How does an antibody grip a surface that mixes opposite charges, aromatic rings and exposed backbone? That is the problem posed by this site on a Cro/C1-type HTH DNA-binding domain protein, where a side chain that suits one spot may sit badly a few atoms away. Every structure and binding effect described here is a prediction from computation, with nothing measured.

The target: MLMVVDIKLREILEKRGHSGKPYRQLAQEIGISHVPLWKMLNGEPYNPSLEMLDKICTFLRCQPGDILRRRR

The starting binder, an antibody Fv: VH: QVQLVQSGAEVKKPGASVKVSCKASGYTFTSYTINWVRQAPGQGLEWMGLINPATGGTNYAQKLQGRVTMTTDTSTSTAYMELRSLRSDDTAVYYCARAEGPKGFAYWGQGTLVTVSS VL: DIQMTQSPSSLSASVGDRVTITCKASQNIADPLGWYQQKPGKAPKRLIYSGNTLQSGVPSRFSGSGSGTEFTLTISNLQPEDFATYYCQQNYPRPFTFGQGTKLEIK

Structure prediction before any mutation:
């Protein structure tokens, strides 16, 4: 069954001025593991935990709904 | 053991389309993206794009945007790359490869030669 | 887009030599860089990932170093089977880009 929820993390990071950072530096600043971050940025299958979403939202000063988008 | 087996060579005329298949085995197909990479004769490797089989989400190289479509059939664990409006400079070997996150590509198909000639 | 510039484009060397291939990124990528070996008619073979981690089954005479914008592949004690074309590839961000290749030929 296809998952229909997209992770739009790359888009919000670019909007908030973080597009030039190496992904390991970005992972350290967010406080998450670099492999999960790489997957979310590059479209590889990944299901983030609520804890991970909380850390990302804290860093970006955003809501989970800014990161997650359900396709029809 | 992970294996990617591609469809056979194709000869096409300019303006036509080609659809290359890549059948995966030995792993959970929906857990990894399939990337497509091409190589013109005597030239280097060029990343074309990727598809996430779990979502159907795609990302294409900008120069190919509008001409390429990548799809999957999860019931047969097969990825497809279709390139339309073919030109002679699309003559290349086309590879599928399975991404391993930031580690890049350890598993590649055998390659499919597509020749575009008038 | 990140451009990966390899140098040299080709080199000739003898069995037993030590050779170095350099790959420069147009911006800081830290370390998601791979090195691939390709022989004629074959798919590329991953040698090194994450800048310096040797793929299982690859001889230890291959080594990678560097981070940020500059990366090197070193082949010590060159063997006949090492004559091939070598590519670096950056794996963050998209689009994933390859260097133009370095052809290593027997002298």
């Amino acid at each position: 069954m296809l998952m229909v929820v997209d992770i739009k993390l790359r888009e919000i990071l670019e909007k908030r001025g973080h597009s030039g950072k190496p992904y390991r530096q970005l992972a350290q600043e967010i406080g998450i593991s670099h492999v999960p971050l790489w997957k979310m940025l590059n479209g590889e299958p990944y299901n983030p935990s609520l804890e991970m979403l909380d850390k990302i939202c804290t860093f970006l000063r955003c809501q989970p709904g800014d990161i997650l988008r359900r396709r029809r | 053991q992970v294996q990617l087996v591609q469809s056979g060579a194709e000869v096409k005329k300019p303006g036509a389309s080609v659809k290359v298949s890549c059948k995966a085995s030995g792993y959970t197909f929906t857990s990894y993206t399939i990337n497509w990479v091409r190589q013109a004769p005597g030239q280097g490797l060029e990343w074309m794009g990727l598809i996430n089989p779990a979502t159907g989400g795609t990302n294409y190289a900008q120069k190919l945007q509008g001409r390429v479509t990548m799809t999957t059939d999860t019931s047969t664990s097969t990825a497809y790359m279709e390139l339309r409006s073919l030109r002679s400079d699309d003559t290349a070997v086309y590879y599928c490869a399975r991404a391993e996150g930031p580690k890049g590509f350890a598993y590649w198909g055998q390659g499919t030669l597509v020749t575009v000639s008038s | 887009d990140i451009q990966m510039t390899q140098s040299p484009s080709s080199l000739s060397a003898s069995v037993g030599d030590r050779v170095t291939i350099t790959c420069k990124a147009s911006q800081n990528i830290a370390d998601p860089l791979g090195w691939y070996q390709q022989k004629p008619g074959k798919a590329p073979k991953r040698l090194i990932y994450s800048g310096n981690t040797l793929q299982s089954g690859v001889p230890s005479r291959f080594s990678g170093s560097g981070s940020g914008t500059e990366f090197t592949l070193t082949i010590s004690n060159l063997q006949p089977e090492d004559f091939a074309t070598y590519y670096c590839q950056q794996n963050y961000p998209r689009p994933f880009t390859f260097g133009q290749g370095t052809k290593l030929e027997i002298k």

Residues are numbered sequentially along each chain, without a standard antibody scheme. Initially, the heavy chain meets the target's G43–P45 loop, M3, R71, V35 and W38, while the light chain covers R10, P22–R24, W38, L41 and N42. Each mutant is compared with its parent, the best design up to that point.

If we introduce heavy-chain Y32D and P102A, should we expect the binder to improve? No, expect a steep decline. In the parent, Y32 only grazes the target's E44 and P45, while P102 rests against V35 and W38. The mutant has no reliable pose. Shrinking the proline may weaken a hydrophobic contact, and the aspartate may repel E44, but the two effects cannot be separated.

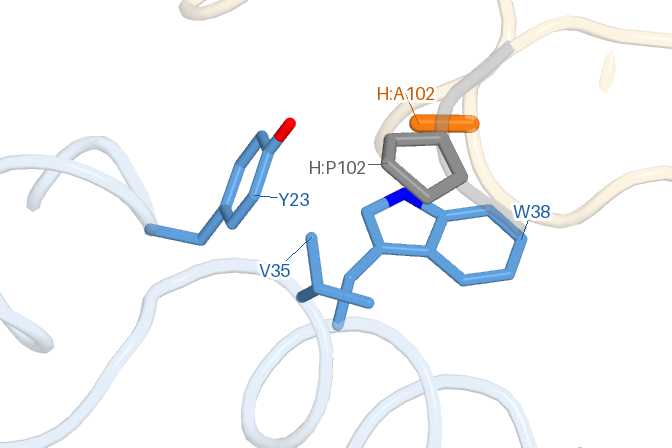
Heavy-chain P102A near target Y23, V35 and W38, with the old side chain gray, the new one orange and target residues blue. In every panel, a dashed line is a polar contact in that particular model; the discussion ignores those that don't recur across predictions.

How does predicted affinity respond to heavy-chain L50K? It rises. The leucine in CDR-H2 hardly reaches the target's N42, whereas lysine hydrogen-bonds to that residue's backbone and forms a salt bridge with E44. A long side chain with a positive tip seems well matched to this polar spot. The mutant becomes the parent.

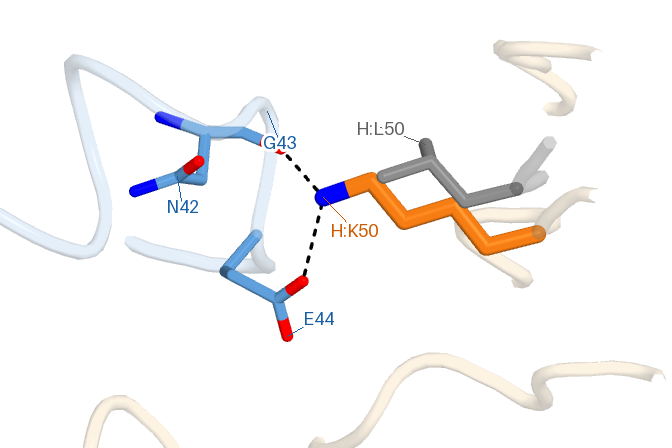
Heavy-chain L50K with target N42, G43 and E44.

What do heavy-chain T33F and T55S do to affinity for the target? They are predicted to lower it sharply. T33 hydrogen-bonds to the target's E44, and T55 lies against M3 while its backbone bonds to R71. No convincing complex emerges for the mutant. Phenylalanine lacks threonine's hydroxyl and serine lacks its methyl, so either could be responsible.

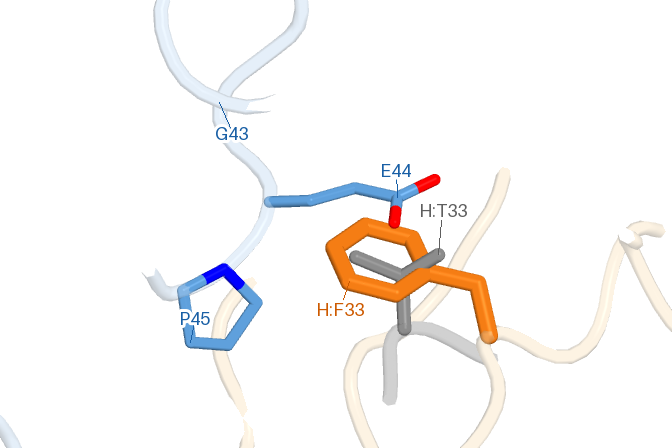
Heavy-chain T33F with target G43, E44 and P45.

A basic question, perhaps, but what do heavy-chain A54V and T55K do to affinity? They reduce it, in the prediction. K55 keeps the bond to the target's R71 and trades contact with M3 for contact with V4 and a hydrogen bond to the V5 backbone. V54, however, loses alanine's backbone bond to M3 and finds no lasting partner. The new contacts apparently fail to repay the old, and the parent stays.

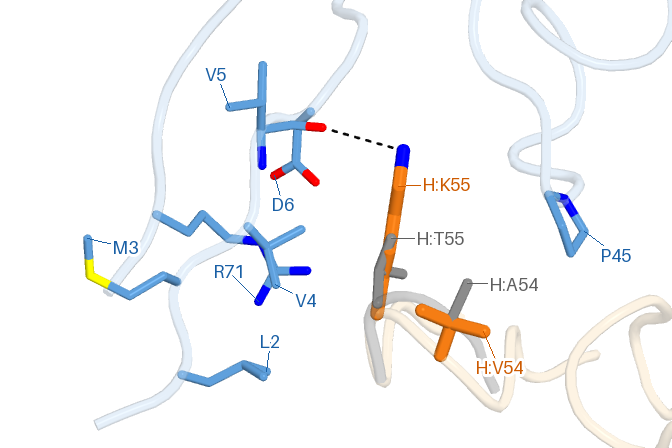
Heavy-chain T55K and A54V with target L2 through D6, P45 and R71.

Should we expect improvement from heavy-chain S31P and G101P together with light-chain P93Y? No, expect a decline. Heavy-chain P101 now presses against the target's W38, K39 and E44, where glycine merely brushed W38, and light-chain Y93 settles against R10. Heavy-chain position 31 stays peripheral. Meanwhile, light-chain D31 and Y92 lose their packing against target R24 and W38, respectively, which may outweigh the gains.

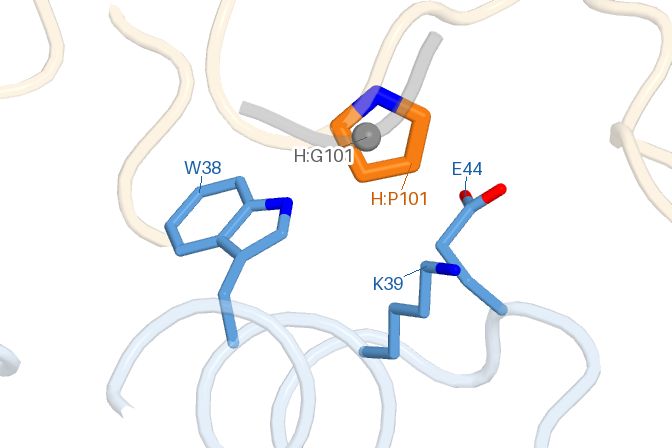
Heavy-chain G101P with target W38, K39 and E44.

Which way does predicted affinity move with heavy-chain T55L and light-chain P32I? It falls steeply. The threonine touches the target's M3 and R71, and the proline sits against Y23. Both replacements are larger and hydrophobic, and might crowd these spots, but without a trustworthy pose the cause remains open.

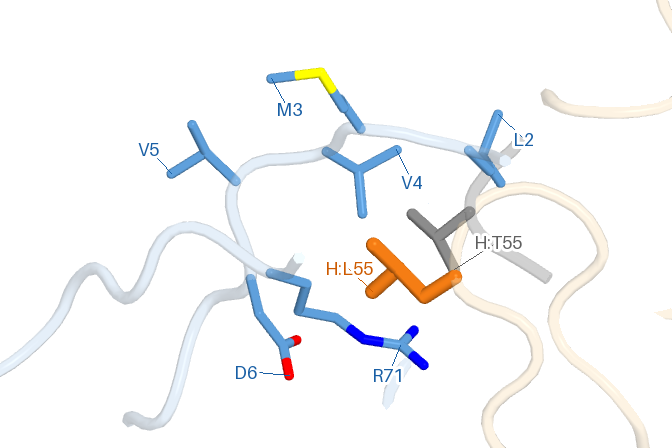
Heavy-chain T55L with target L2 through D6 and R71.

What do light-chain A30E and R94F do to the binder's affinity? They are predicted to raise it. A30 simply leans on the target's Y23, whereas E30 lies against P22 and R24 and hydrogen-bonds to the backbone of Y23, R24 and Q25. A carboxylate is a natural partner for exposed backbone NH groups.

In CDR-L3, R94 holds a positive charge near the target's R10. F94 gives up a bond to the L41 backbone but removes that repulsion, packs against R10 and N42, and bonds to N42 through its own backbone. Either change could account for the gain, and both are carried forward.

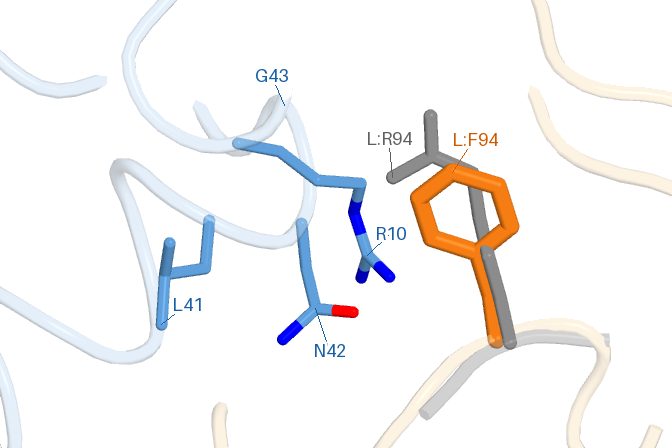
Light-chain R94F with target R10, L41, N42 and G43.

And what does light-chain F94I do to affinity? It is predicted to reduce it. Isoleucine keeps the backbone bond to the target's N42 but loses the packing against R10 and N42, and heavy-chain A54 slips off target P45. Since both side chains are uncharged and hydrophobic, the flat ring's shape and reach probably matter. F94 stays.

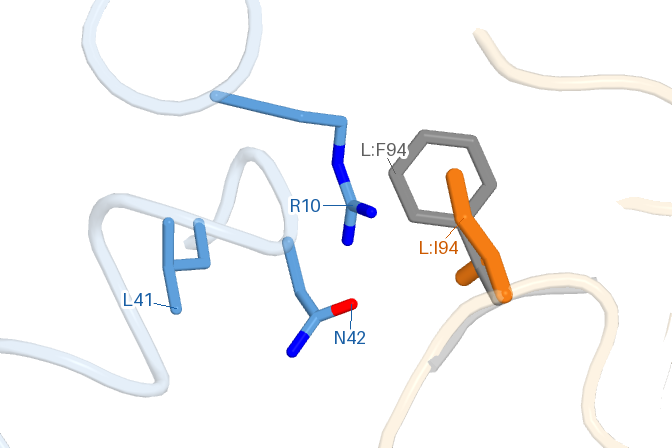
Light-chain F94I with target R10, L41 and N42.

If we combine heavy-chain Y32R with light-chain D31R and F96L, should the binder improve? No, a decline is expected. Heavy-chain position 32 remains marginal. Light-chain R31 forfeits aspartate's salt bridge to the target's R24, L96 loses phenylalanine's hold on W38 and N42, and F94 no longer packs against N42. Light-chain N91 and Y92 gain contacts with target W38 and K21, evidently too little to compensate.

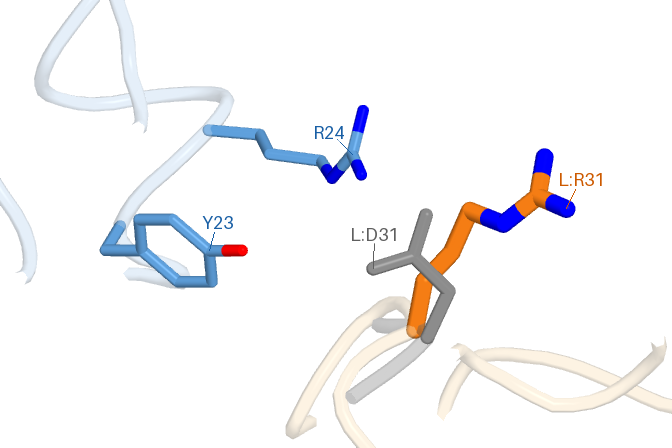
Light-chain D31R with target Y23 and R24.

What happens to predicted affinity with heavy-chain T33Y and light-chain E30S and F96H? It drops a long way, and the mutant has no dependable pose. The changes disturb three sets of contacts at once: T33 with the target's E44, E30 with P22–Q25, and F96 with W38 and N42. This is another poor result with a ring at heavy-chain 33, although neither mutant tests that alone.

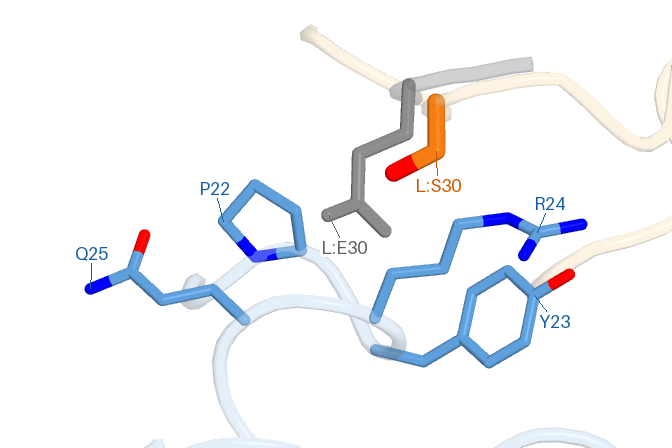
Light-chain E30S with target P22, Y23, R24 and Q25.

What do heavy-chain K50R, P53M and P102V do to affinity for the target? They greatly lower the predicted affinity. R50 retains lysine's bond to the target's N42 backbone but brings its charge close to R10. Position 53 has no steady contact either way, and V102 touches target Y23 and W38 where proline touched V35 and W38. The light chain gains some contacts. Repulsion from R10 is a plausible cost, as is altered loop shape after replacing two prolines.

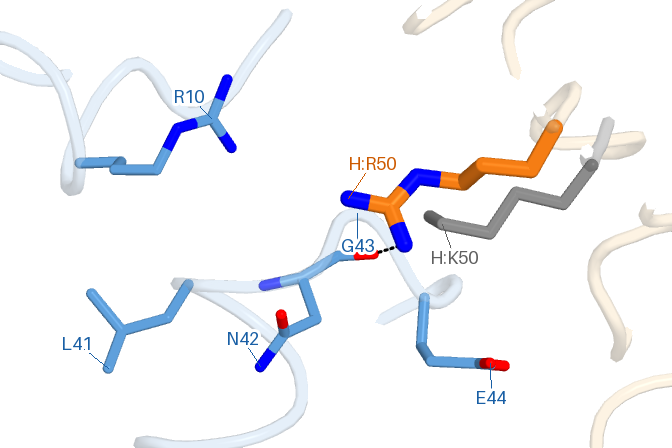
Heavy-chain K50R with target R10 and L41 through E44.

Put simply, what do light-chain P32D and P93Q do to affinity? They raise it, by prediction. D32 preserves proline's packing against the target's Y23, adding a hydrogen bond to it and a salt bridge with R24. Q93 turns a glancing contact with R10 into a hydrogen bond.

Nearby on the light chain, E30 gains a salt bridge to target R24 as D31 loses one, and Y92 exchanges packing against W38 and L41 for a backbone bond to W38. Giving the target's arginines polar partners seems to pay, and both changes enter the parent.

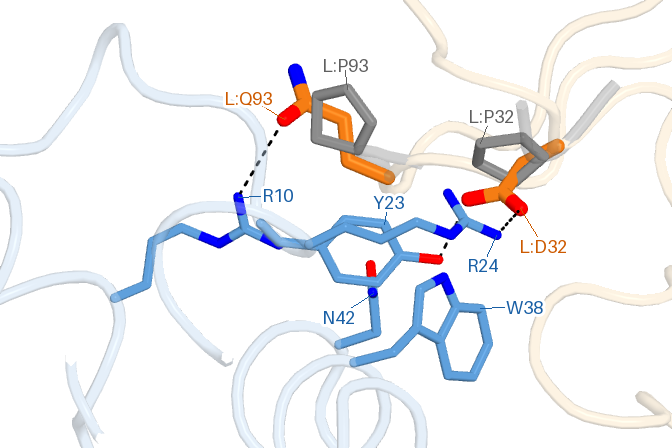
Light-chain P32D and P93Q with target R10, Y23, R24, W38 and N42.

Should we expect heavy-chain S31N to improve the binder? No, expect no meaningful difference. Serine and asparagine both just skim the target's P45, so this CDR-H1 position probably contributes little. The parent is kept.

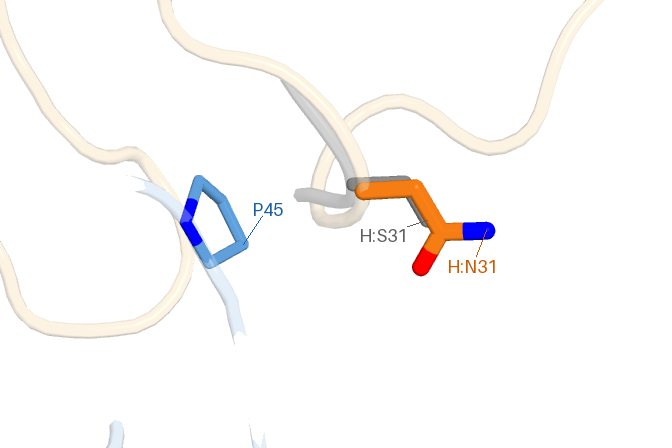
Heavy-chain S31N with target P45.

How does heavy-chain K50E affect predicted affinity? It falls sharply, and no credible pose remains. Glutamate cannot donate lysine's hydrogen bond to the target's N42 backbone, and it would put a negative charge near E44. That supports the idea that this spot favors a positive hydrogen-bond donor.

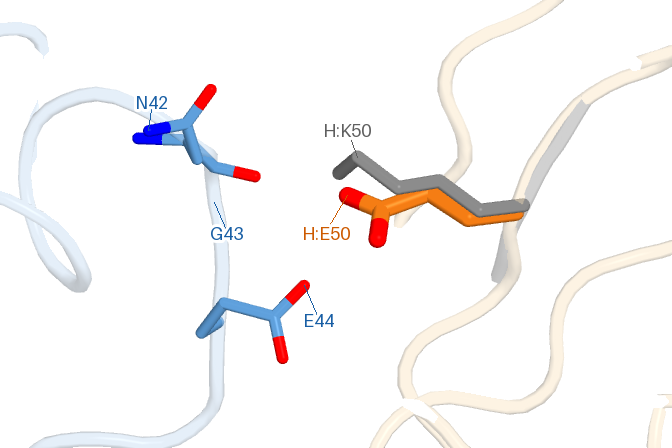
Heavy-chain K50E laid onto the parent's pose, with target N42, G43 and E44.

What does heavy-chain G57A do to the binder's affinity? Nothing meaningful, as predicted affinity holds steady. Glycine grazes the target's R71, and alanine grazes D6 as well. Heavy-chain T33 picks up a backbone bond to target E44 without evident benefit, and the change is not kept.

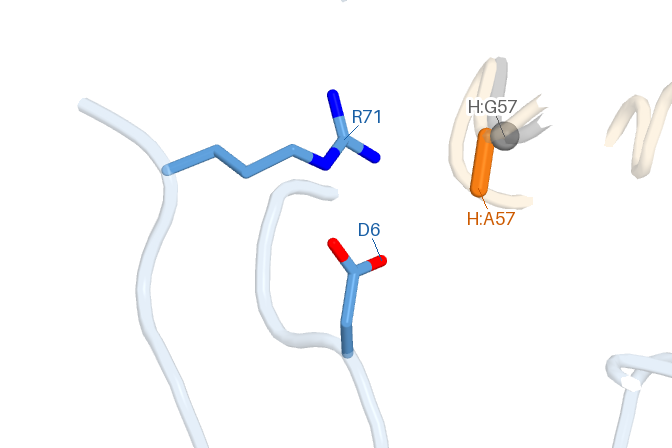
Heavy-chain G57A with target D6 and R71.

What do heavy-chain S31N and T33S, with light-chain D31Y, do to affinity? They are predicted to raise it. Light-chain D31 by now scarcely meets the target's R24, whereas Y31 both lies against it and hydrogen-bonds to it. Heavy-chain S33 keeps the hydrogen bond to target E44 without threonine's packing, and N31 stays marginal. Heavy-chain A54 and T55 lose their contacts with target M3. The tyrosine is the likeliest contributor, though it is not tested alone, and all three changes are kept.

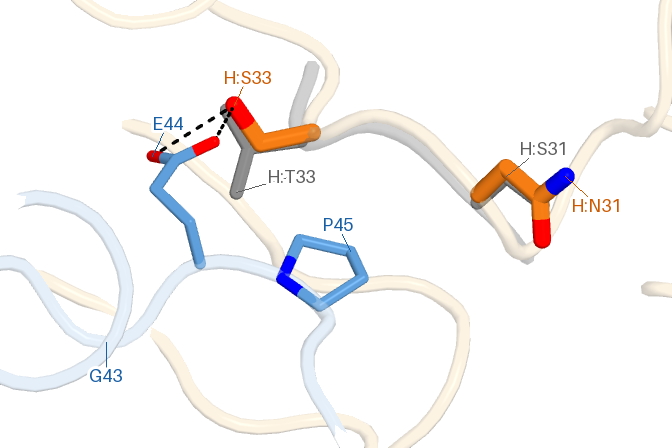
Heavy-chain T33S and S31N with target G43, E44 and P45.

This mutant is the best design overall, with a confidently modelled interface and far better predicted binding than the starting antibody. It carries heavy-chain S31N, T33S and L50K, and light-chain A30E, D31Y, P32D, P93Q and R94F.

Its sequence: VH: QVQLVQSGAEVKKPGASVKVSCKASGYTFTNYSINWVRQAPGQGLEWMGKINPATGGTNYAQKLQGRVTMTTDTSTSTAYMELRSLRSDDTAVYYCARAEGPKGFAYWGQGTLVTVSS VL: DIQMTQSPSSLSASVGDRVTITCKASQNIEYDLGWYQQKPGKAPKRLIYSGNTLQSGVPSRFSGSGSGTEFTLTISNLQPEDFATYYCQQNYQFPFTFGQGTKLEIK

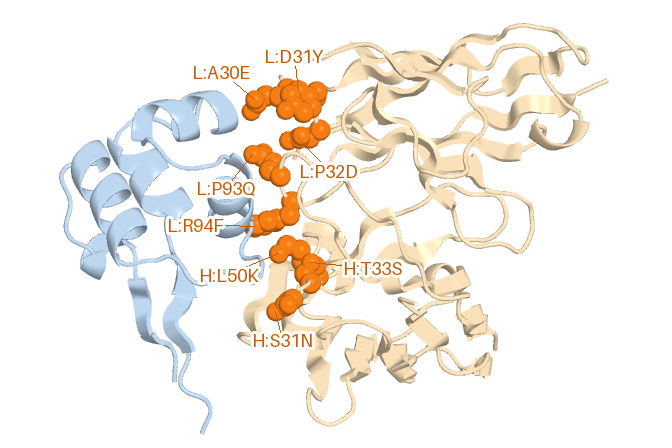
The whole final complex, with the target pale blue, the binder pale orange and side chains that differ from the start as orange spheres.

So what does this target want from a binder? Around its N42–P45 loop, the predictions favor lysine at heavy-chain 50 and a small hydroxyl side chain at 33, with heavy-chain N52 bonding to the G43 backbone. Around its P22–R24 stretch, they favor acids at light-chain 30 and 32 with tyrosine between them. Near its R10 and N42, they favor glutamine at light-chain 93 and a flat ring at 94. Heavy-chain P102 and light-chain Y92 and F96 maintain contact with the target's Y23, V35 and W38, and heavy-chain T55 with V4 and R71, while heavy-chain 31 and 57 appear to matter little.

The predictions most clearly disfavor an acid at heavy-chain 50 and isoleucine in place of the ring at light-chain 94. Less certainly, because the evidence comes from combined changes, they argue against positive charges near the target's R10 or R24, bulky rings at heavy-chain 33, and replacing heavy-chain T55, heavy-chain P102 or light-chain F96.